# A two-helix minibinder against oyster ADP-ribosylation factor-like protein 11

The target is ADP-ribosylation factor-like protein 11 from oysters (Ostreidae), possibly just one domain of it.

Target sequence: MGGTCSGASVKGLPKKILIVGNSGAGKTHLLYSWLLGRGDLDPVPTDSFNVERVTSDGGVYMMWDLCGRMDFRLKRRQFFHGTDGVVYVIDPSSDADDAVKDLITVATDRDLSVVPFLILISQRQDVKTDWIVKVQTALKTHKSSTHIMDVDIINQKSIANALSQLDKMFTPANGLHS

Starting design: MLTEQDLEHLAIVHEEAADALQAMRDDAEPGSEEDDRDIRNAERKLARIYEREKRFLEALRAAQ

This is the structural model for those sequences.
Amino acid sequence: MGGTCSGASVKGLPKKILIVGNSGAGKTHLLYSWLLGRGDLDPVPTDSFNVERVTSDGGVYMMWDLCGRMDFRLKRRQFFHGTDGVVYVIDPSSDADDAVKDLITVATDRDLSVVPFLILISQRQDVKTDWIVKVQTALKTHKSSTHIMDVDIINQKSIANALSQLDKMFTPANGLHS
Amino acid sequence: MLTEQDLEHLAIVHEEAADALQAMRDDAEPGSEEDDRDIRNAERKLARIYEREKRFLEALRAAQ
């Protein structure tokens, strides 16, 4: 009965968001672009984690950018508790079999299997690998909503659109007709 | 603008990061250079979070 409250005070209940994906996919760039409202940053990828409070039109997020090295993957689990949503970032030039295997691991984790997943493919050019099908297959057993979209990590509008999509995943479509 | 609630959220983040770090220590393999490195890196990040909290608190007190 009324388990999820939308429209609560922006100050009262920030959502915990994990940003995960392989090293070099653009996670840290996305975080600081969202935090600072700029798409022209090139921050150093984290070797541990970053956490920042990001305000968007749809609410307040506490975003955790987790190290993407393969040898850190088991350590990521220590940050999963209490997560409200996941942004999984894919570099489409990376090994598809590895990325799909990791996405399955993350999406089936006990703490994450029931929260929305936004999948960002960090490419603005034509991508020949059928990532949409591969990602859809990986998320087949996921118990919550998923959305797959491209993001051009050097384009401010593209980056902002990805944040807007994340907002929509937490905002019910409740009769806001233009 | 930062508020008292923002400080509370930062304190919760600090506690969550500290819990994760402790779990990393508990799971670490003895003698593992990778685990030791990852623990040190997390310790540095946690210290940075703590310093942000301290500086904000001092700034608030100075404004009173």
């Amino acid at each position: 009965m009324g388990g999820t409250c939308s429209g609560a005070s922006v100050k009262g209940l920030p959502k915990k968001i994990l940003i995960v994906g392989n090293s070099g996919a653009g996670k840290t760039h996305l975080l600081y672009s969202w935090l600072l409202g700029r798409g022209d940053l090139d921050p150093v990828p984290t070797d541990s984690f970053n956490v920042e409070r990001v305000t968007s039109d749809g609410g307040v997020y506490m975003m955790w950018d987790l190290c993407g090295r393969m040898d850190f993957r088991l350590k990521r689990r220590q940050f999963f508790h209490g997560t409200d949503g996941v942004v999984y970032v894919i570099d489409p030039s990376s090994d598809a079999d590895d990325a799909v295997k990791d996405l399955i691991t993350v999406a089936t984790d006990r703490d994450l299997s029931v929260v929305p997943f936004l999948i960002l493919i960090s490419q603005r050019q034509d991508v020949k690998t059928d990532w949409i099908v591969k990602v859809q297959t990986a998320l087949k057993t996921h118990k919550s909503s998923t959305h797959i979209m491209d993001v051009d990590i050097i384009n401010q509008k593209s980056i902002a659109n990805a944040l807007s999509q994340l907002d929509k995943m937490f905002t019910p479509a409740n009769g806001l007709h233009s | 603008m930062l508020t008292e609630q923002d400080l509370e959220h930062l304190a919760i983040v600090h506690e969550e990061a500290a819990d994760a770090l402790q779990a990393m220590r508990d799971d670490a393999e003895p003698g593992s250079e990778e685990d030791d490195r990852d623990i040190r890196n997390a310790e540095r990040k946690l210290a940075r979070i703590y310093e942000r909290e301290k500086r904000f608190l001092e700034a608030l007190r100075a404004a009173q």

The 64-residue binder lays two helices against the target. On helix 1, Val13, Ala17 and Ala20 cover a hydrophobic patch formed by the target's Phe49, Val51, Met62, Trp64 and Phe79. On helix 2, Lys45 and Ile49 rest on the target's Phe49, while Asp35 and Asp38 face its Lys75 and Arg69.

Every structure and binding effect here is a computed estimate, and none has been measured. Each mutant is built on the current lead, initially the starting design, and compared with it. Substitutions always refer to the binder.

## Around the hydrophobic patch

Q: In helix 1, Gln5 grazes the target's Gly12, Asp6 forms a salt bridge with its Arg53, and Ala23 rests on its Gln78. True or false: p.Gln5Asn + p.Asp6Glu + p.Ala23Gln would outperform the current lead.

A: False, it is predicted to bind far worse. Asn5 has no lasting contact, but Glu6 keeps the salt bridge and Gln23 still meets the target's Gln78. These small differences do not explain the drop.

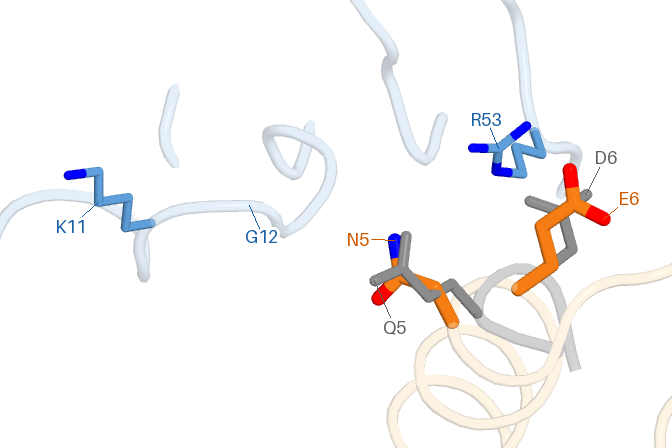
Substitutions p.Asp6Glu and p.Gln5Asn near the target's Lys11, Gly12 and Arg53, with old side chains gray, new ones orange and target residues blue. These views use one predicted model apiece and draw its polar contacts as dashes; the text follows the consensus of the predictions, so the two can differ.

Q: Asp38, in helix 2, forms salt bridges with the target's Arg69 and Lys75 and lies against its Phe72. Does p.Asp38Glu improve complementarity?

A: No, predicted binding worsens sharply, and the mutant cannot be placed reliably. The charge is unchanged, so the extra methylene probably carries the carboxylate past its best position.

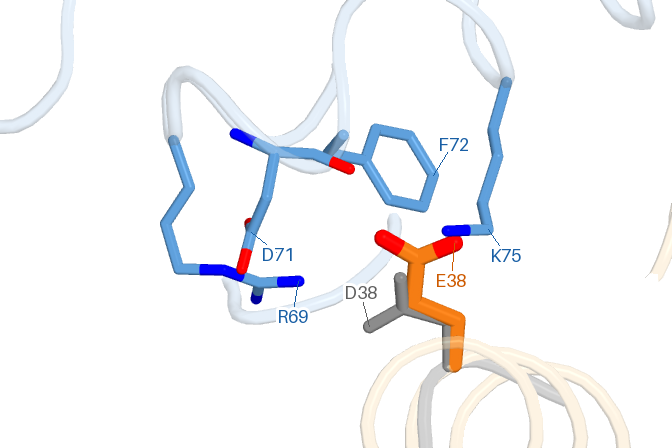
Substitution p.Asp38Glu, laid onto the earlier pose, with the target's Arg69, Asp71, Phe72 and Lys75.

Q: Met24, in helix 1, brushes the target's Phe72, Lys75, Gln78 and Phe79. Does p.Met24Tyr bind less well than the current lead?

A: Yes, it is expected to bind much less well, with no dependable pose. A rigid ring may not fit where flexible methionine does, even among aromatic neighbours.

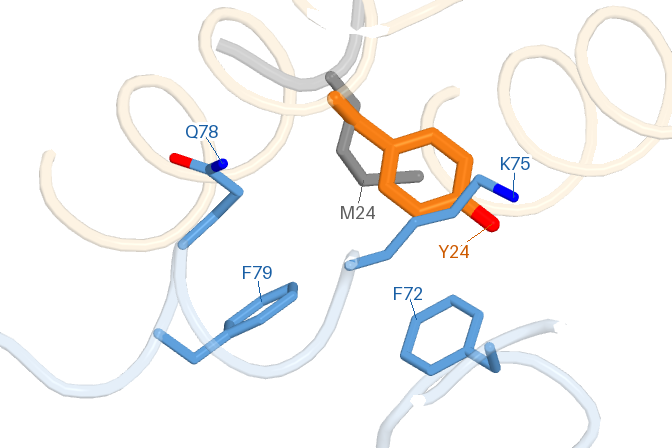
Substitution p.Met24Tyr, laid onto the earlier pose, with the target's Phe72, Lys75, Gln78 and Phe79.

Q: Asp6 pairs with the target's Arg53. Lys45 and Ile49 both lean on its Phe49, and Lys45 hydrogen-bonds to its Asn50. True or false: p.Asp6Ser + p.Lys45His + p.Ile49Met would outperform the current lead.

A: False, predicted binding falls steeply and the pose becomes uncertain. Serine lacks the charge, histidine lacks lysine's reach and methionine lacks isoleucine's branching, so any of them could be responsible.

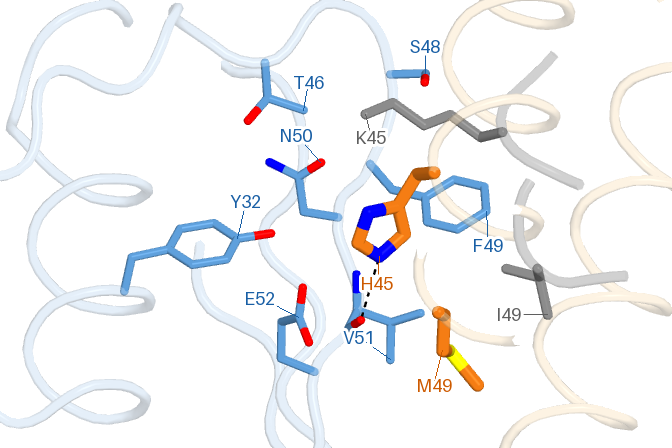
Substitutions p.Lys45His and p.Ile49Met near the target's Ser48, Phe49, Asn50 and Val51.

## The strand surface and the basic patch

Q: Val13, in helix 1, sits on the target's strand residues Val51 and Met62. Does p.Val13Arg improve complementarity?

A: No, modelled binding is far worse, and no convincing arrangement emerges. A long, charged side chain is probably costly to bury against these nonpolar residues.

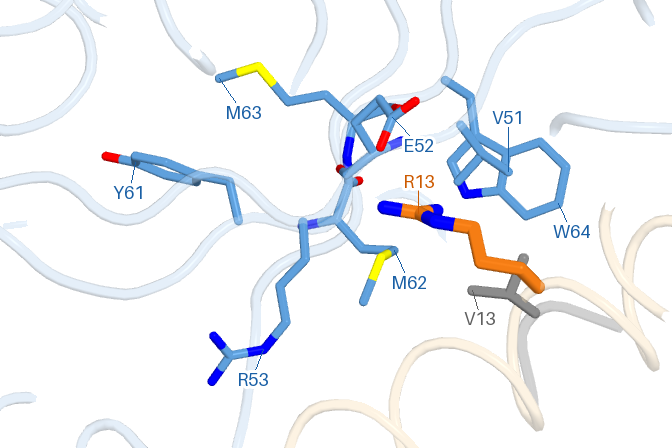
Substitution p.Val13Arg, laid onto the earlier pose, with the target's Val51, Arg53, Met62 and Trp64.

Q: Asp35, in helix 2, forms a salt bridge with the target's Lys75. Does p.Asp35Asn bind less well than the current lead?

A: Yes, far less well by prediction, and its placement is unclear. Asparagine is nearly the same size as aspartate but neutral, which suggests that the charge matters here.

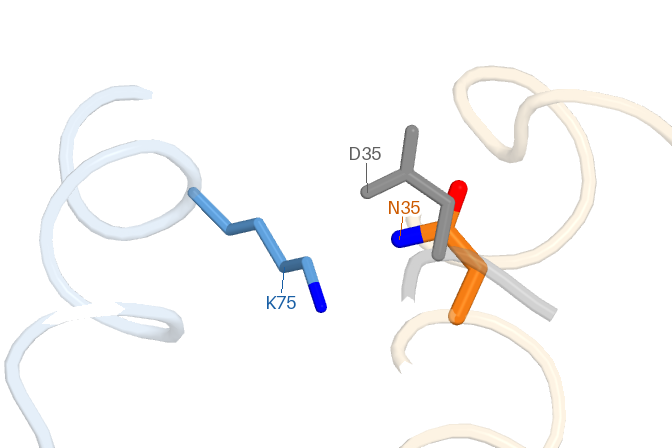
Substitution p.Asp35Asn beside the target's Lys75.

Q: Val13 still rests on the target's Val51 and Met62. True or false: p.Val13Ile would outperform the current lead.

A: True, it is predicted to bind better and becomes the current lead. Ile13 keeps both partners, and the binder's His9 now also reaches the target's Met62. One more carbon probably fills the space better while preserving valine's branched, nonpolar character.

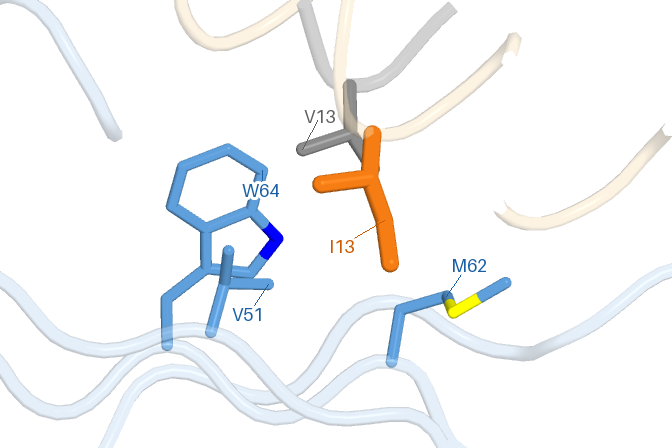
Substitution p.Val13Ile with the target's Val51, Met62 and Trp64.

Q: Ile13 now covers the target's Val51 and Met62. Does p.Ile13Tyr improve complementarity?

A: No, computed binding worsens greatly, leaving no trustworthy pose. The site seems to have room for an extra methyl group but not for a ring with a polar hydroxyl.

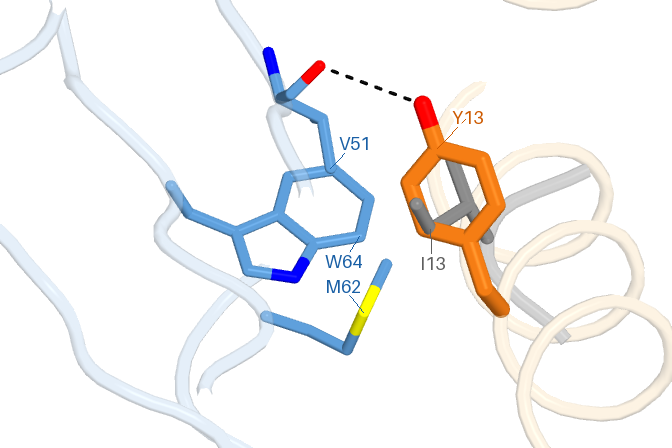
Substitution p.Ile13Tyr with the target's Val51, Met62 and Trp64.

## The target's helical region and the Phe49 strand

Q: Ala20 touches the target's Gln78 and Phe79. In helix 2, Glu34 lies near the like-charged target residue Asp71, while Arg37 pairs with Asp71 but is close to the target's Arg69. Does p.Ala20Leu + p.Glu34Tyr + p.Arg37Trp bind less well than the current lead?

A: No, it is predicted to bind about as well, and the lead stays. Leu20 also reaches the target's Trp64, Tyr34 lies against its Arg69, and Trp37 only skims that arginine. The binder shifts, gaining contact with the target's Gly12 and Leu13 but losing the bonds from Asp6 and His9 to its Arg53. Gains and losses may cancel.

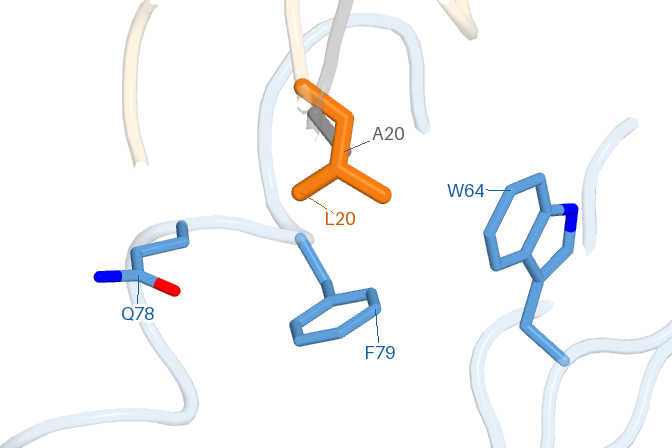
Substitution p.Ala20Leu with the target's Trp64, Gln78 and Phe79.

Q: Lys45 lies along the target's Phe49 and hydrogen-bonds to its Asn50. True or false: p.Lys45Arg would outperform the current lead.

A: False, it is expected to fall far short. Arg45 hydrogen-bonds to the target's Asn50 and Phe49 backbone, but now packs against Asn50 instead of Phe49. Lysine's aliphatic stem on that aromatic residue may be worth more than the added polar contact.

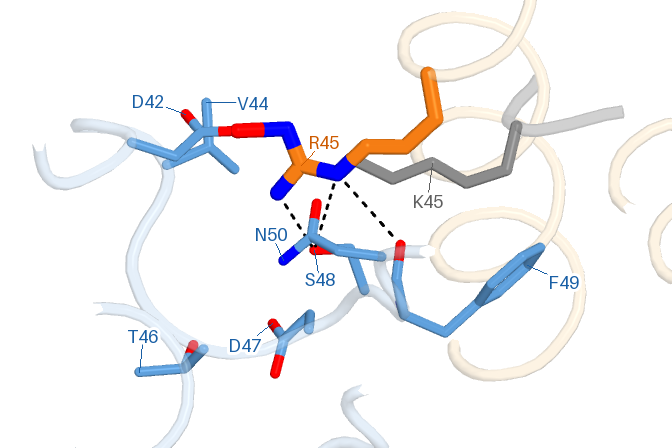
Substitution p.Lys45Arg with the target's Asp47, Ser48, Phe49 and Asn50.

## Both helices along the central strands

Q: His9 touches the target's Pro14, Arg53 and Met62, hydrogen-bonding to the arginine. His14 has no stable partner, and Ile49 rests on the target's Phe49. Does p.His9Tyr + p.His14Arg + p.Ile49Thr improve complementarity?

A: No, predicted binding is much worse and the pose unresolved. Smaller, more polar threonine may cover the target's Phe49 poorly, but the three substitutions cannot be separated.

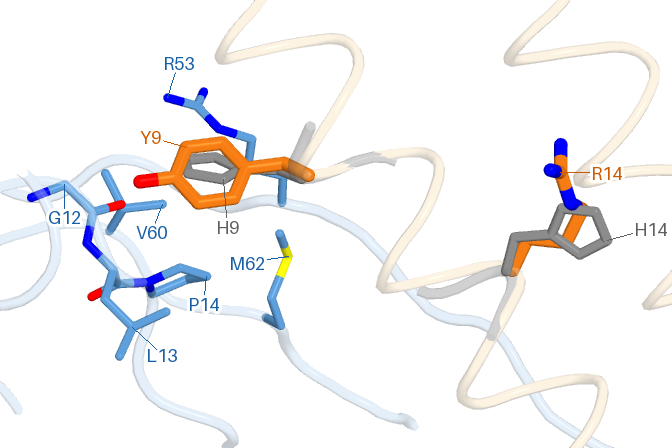
Substitutions p.His9Tyr and p.His14Arg, laid onto the earlier pose, with the target's Pro14, Arg53, Val60 and Met62.

Q: Ile13 sits on the target's Val51 and Met62, Asp27 hydrogen-bonds to its Gln78, and Ala42 grazes its Ser48 and Phe49. Does p.Ile13Leu + p.Asp27Glu + p.Ala42Leu bind less well than the current lead?

A: Yes, much less well in the model, with no reliable placement. Leu13 moves the branch point, Glu27 lengthens a hydrogen-bonding side chain and Leu42 may crowd the target. Which matters most is unknown.

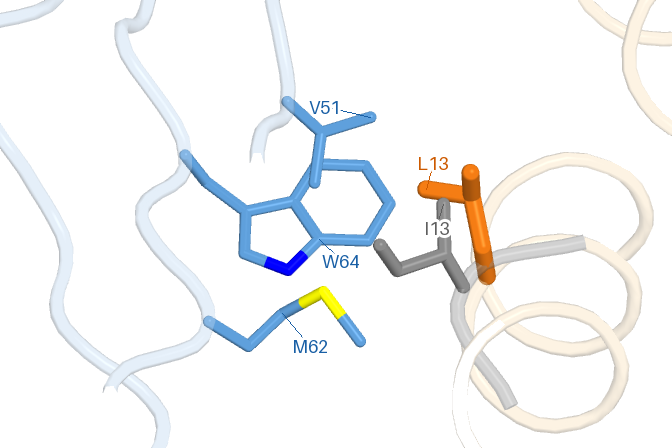
Substitution p.Ile13Leu with the target's Val51, Met62 and Trp64.

Q: Asp6 pairs with the target's Arg53, Ala20 touches its Gln78 and Phe79, and Arg44 has no lasting contact. True or false: p.Asp6Ser + p.Ala20Gly + p.Arg44Ala would outperform the current lead.

A: False, its computed binding is far poorer. Ser6 merely brushes the target's Leu13, Gly20 scarcely reaches its Gln78, and Ala44 stays clear. The binder moves, making new contacts through Leu10, Ile12 and Ile13, while His9 leaves the target's Pro14 and Arg53. Glycine removes packing and tends to loosen helices, which may contribute.

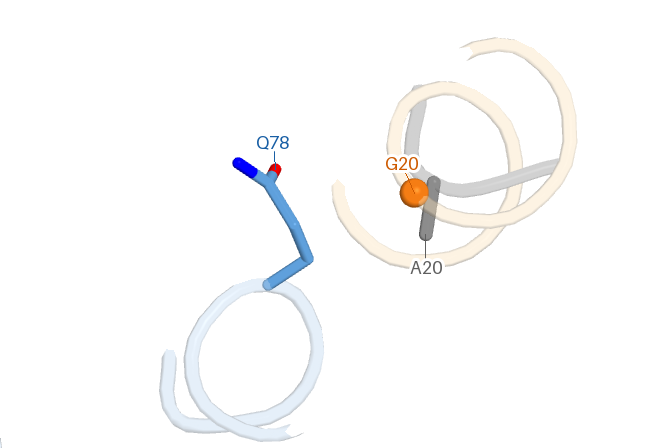
Substitution p.Ala20Gly near the target's Gln78, with the old binder laid onto the new pose.

## The target's N-terminal loop and Arg53

Q: Glu4 makes no regular contact, and His9 meets the target's Pro14, Arg53 and Met62. Glu16 forms a salt bridge with the target's Lys16 and rests on its Trp64. Does p.Glu4Asp + p.His9Tyr + p.Glu16Gln improve complementarity?

A: Yes, predicted binding improves, and this mutant becomes the current lead. Asp4 stays free. Tyr9 nestles against the target's Val10, Pro14 and Val60, while Gln16 hydrogen-bonds to its Pro14 backbone and lies against its Lys16.

The pose shifts, bringing Glu8 and Ile12 onto the target's loop around Leu13. Asp6, Ile13 and Ala17 lose the target's Arg53, Val51 and Phe49, respectively. A closer fit to the loop probably outweighs these losses. Tyr9 cannot take sole credit, since it also appears in an earlier, much poorer mutant.

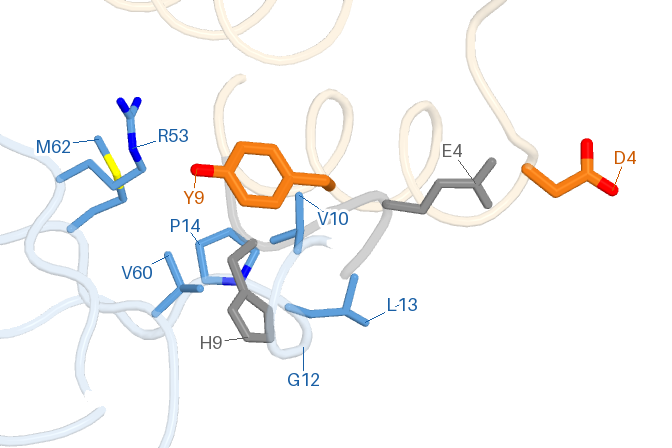
Substitutions p.His9Tyr and p.Glu4Asp near the target's Val10, Pro14, Arg53 and Val60, with the old binder laid onto the new pose.

Q: Asp6 now has no steady partner, and Tyr9 touches the target's Val10, Pro14 and Val60. Glu53, in helix 2, pairs with the target's Arg53 and touches its Met62. Does p.Asp6Arg + p.Tyr9Val + p.Glu53Arg bind less well than the current lead?

A: Yes, it is predicted to bind less well. The binder's new Arg53 loses contact, Arg6 sits against the target's like-charged Arg53, and Val9 touches its Pro14, Arg53 and Met62. The binder shifts, with Ile12 and Ile13 gaining strand contacts as Glu8 and Ile12 leave the loop. Both repulsion and lost loop packing are plausible causes.

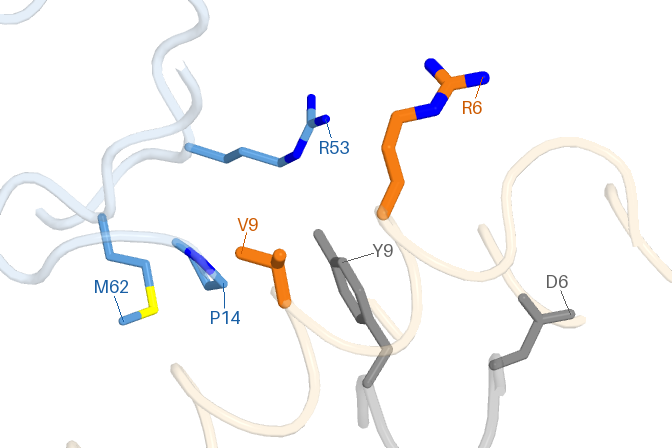
Substitutions p.Tyr9Val and p.Asp6Arg with the target's Pro14, Arg53 and Met62, the old binder laid onto the new pose.

## Helix 2 against the strands

Q: Lys45 now hydrogen-bonds to the target's Ser48 and Phe49 backbone while packing against Phe49. Arg52 bonds to the target's Val51 backbone and Glu52, though near its Arg53. Phe56 covers the target's Val10 and Arg53. True or false: p.Lys45Leu + p.Arg52Glu + p.Phe56Tyr would outperform the current lead.

A: False, it is predicted to do far worse and has no settled pose. Leucine's side chain cannot hydrogen-bond, and the new glutamate would face the target's acidic Glu52. Either could hurt, as could tyrosine's hydroxyl.

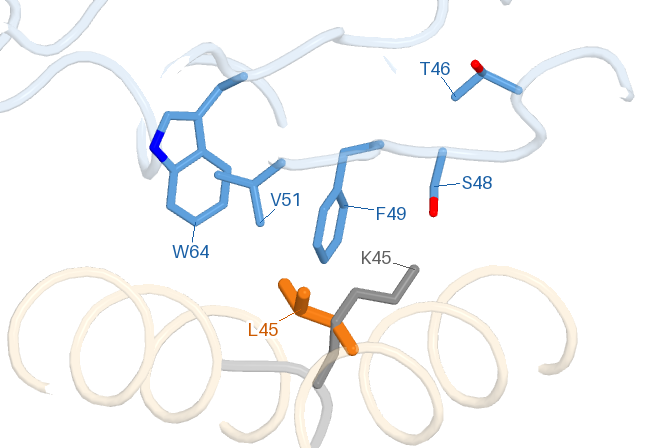
Substitution p.Lys45Leu with the target's Ser48, Phe49, Val51 and Trp64.

Q: Gln5 skims the target's Gly12 and Leu13, Asp36 has no stable contact, and Leu46 rests on the target's Phe49 and Trp64. Does p.Gln5Arg + p.Asp36Leu + p.Leu46Phe improve complementarity?

A: No, predicted binding is essentially unchanged, so the lead stays. Arg5 lies against the target's Leu13, Leu36 remains free, and Phe46 keeps leucine's partners. This aromatic surface seems to accept either hydrophobic side chain.

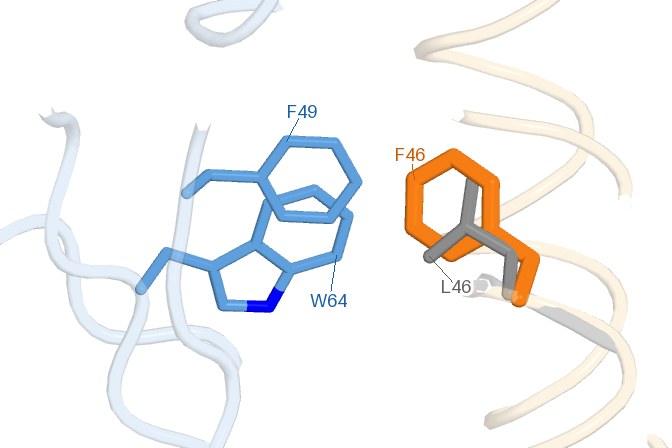
Substitution p.Leu46Phe with the target's Phe49 and Trp64.

## What this target wants

The best design carries p.Glu4Asp + p.His9Tyr + p.Val13Ile + p.Glu16Gln. It is predicted to bind far better than the start, with a confidently modelled interface.

Final sequence: MLTDQDLEYLAIIHEQAADALQAMRDDAEPGSEEDDRDIRNAERKLARIYEREKRFLEALRAAQ

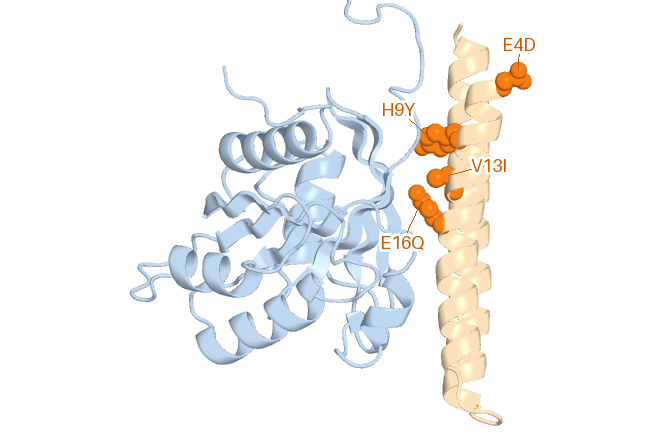
The final complex, with the target pale blue, the binder pale orange and side chains that differ from the start as orange spheres.

On helix 1, the predictions favor a medium, branched hydrophobic residue at position 13, with isoleucine best of those tried, beside the target's Met62. Tyr9 and Gln16, supported only as part of a combination, join Ile12 in holding the loop around the target's Pro14. Position 20 accepts alanine, or leucine in one combination, over the target's Trp64 and Phe79, and position 24 prefers methionine to tyrosine.

On helix 2, they favor short acidic side chains at 35 and 38, facing the target's Lys75 and Arg69. Lysine at 45 combines packing on the target's Phe49 with hydrogen bonds, and hydrophobic residues at 46 and 49 cover its Phe49, Trp64 and Val51. Arg52 and Glu53 complement the target's Glu52 and Arg53, though neither is tested alone.

The predictions disfavor arginine or tyrosine at 13, tyrosine at 24, and even the conservative-looking p.Asp35Asn, p.Asp38Glu and p.Lys45Arg. This surface appears to need the right length and shape as well as the right charge.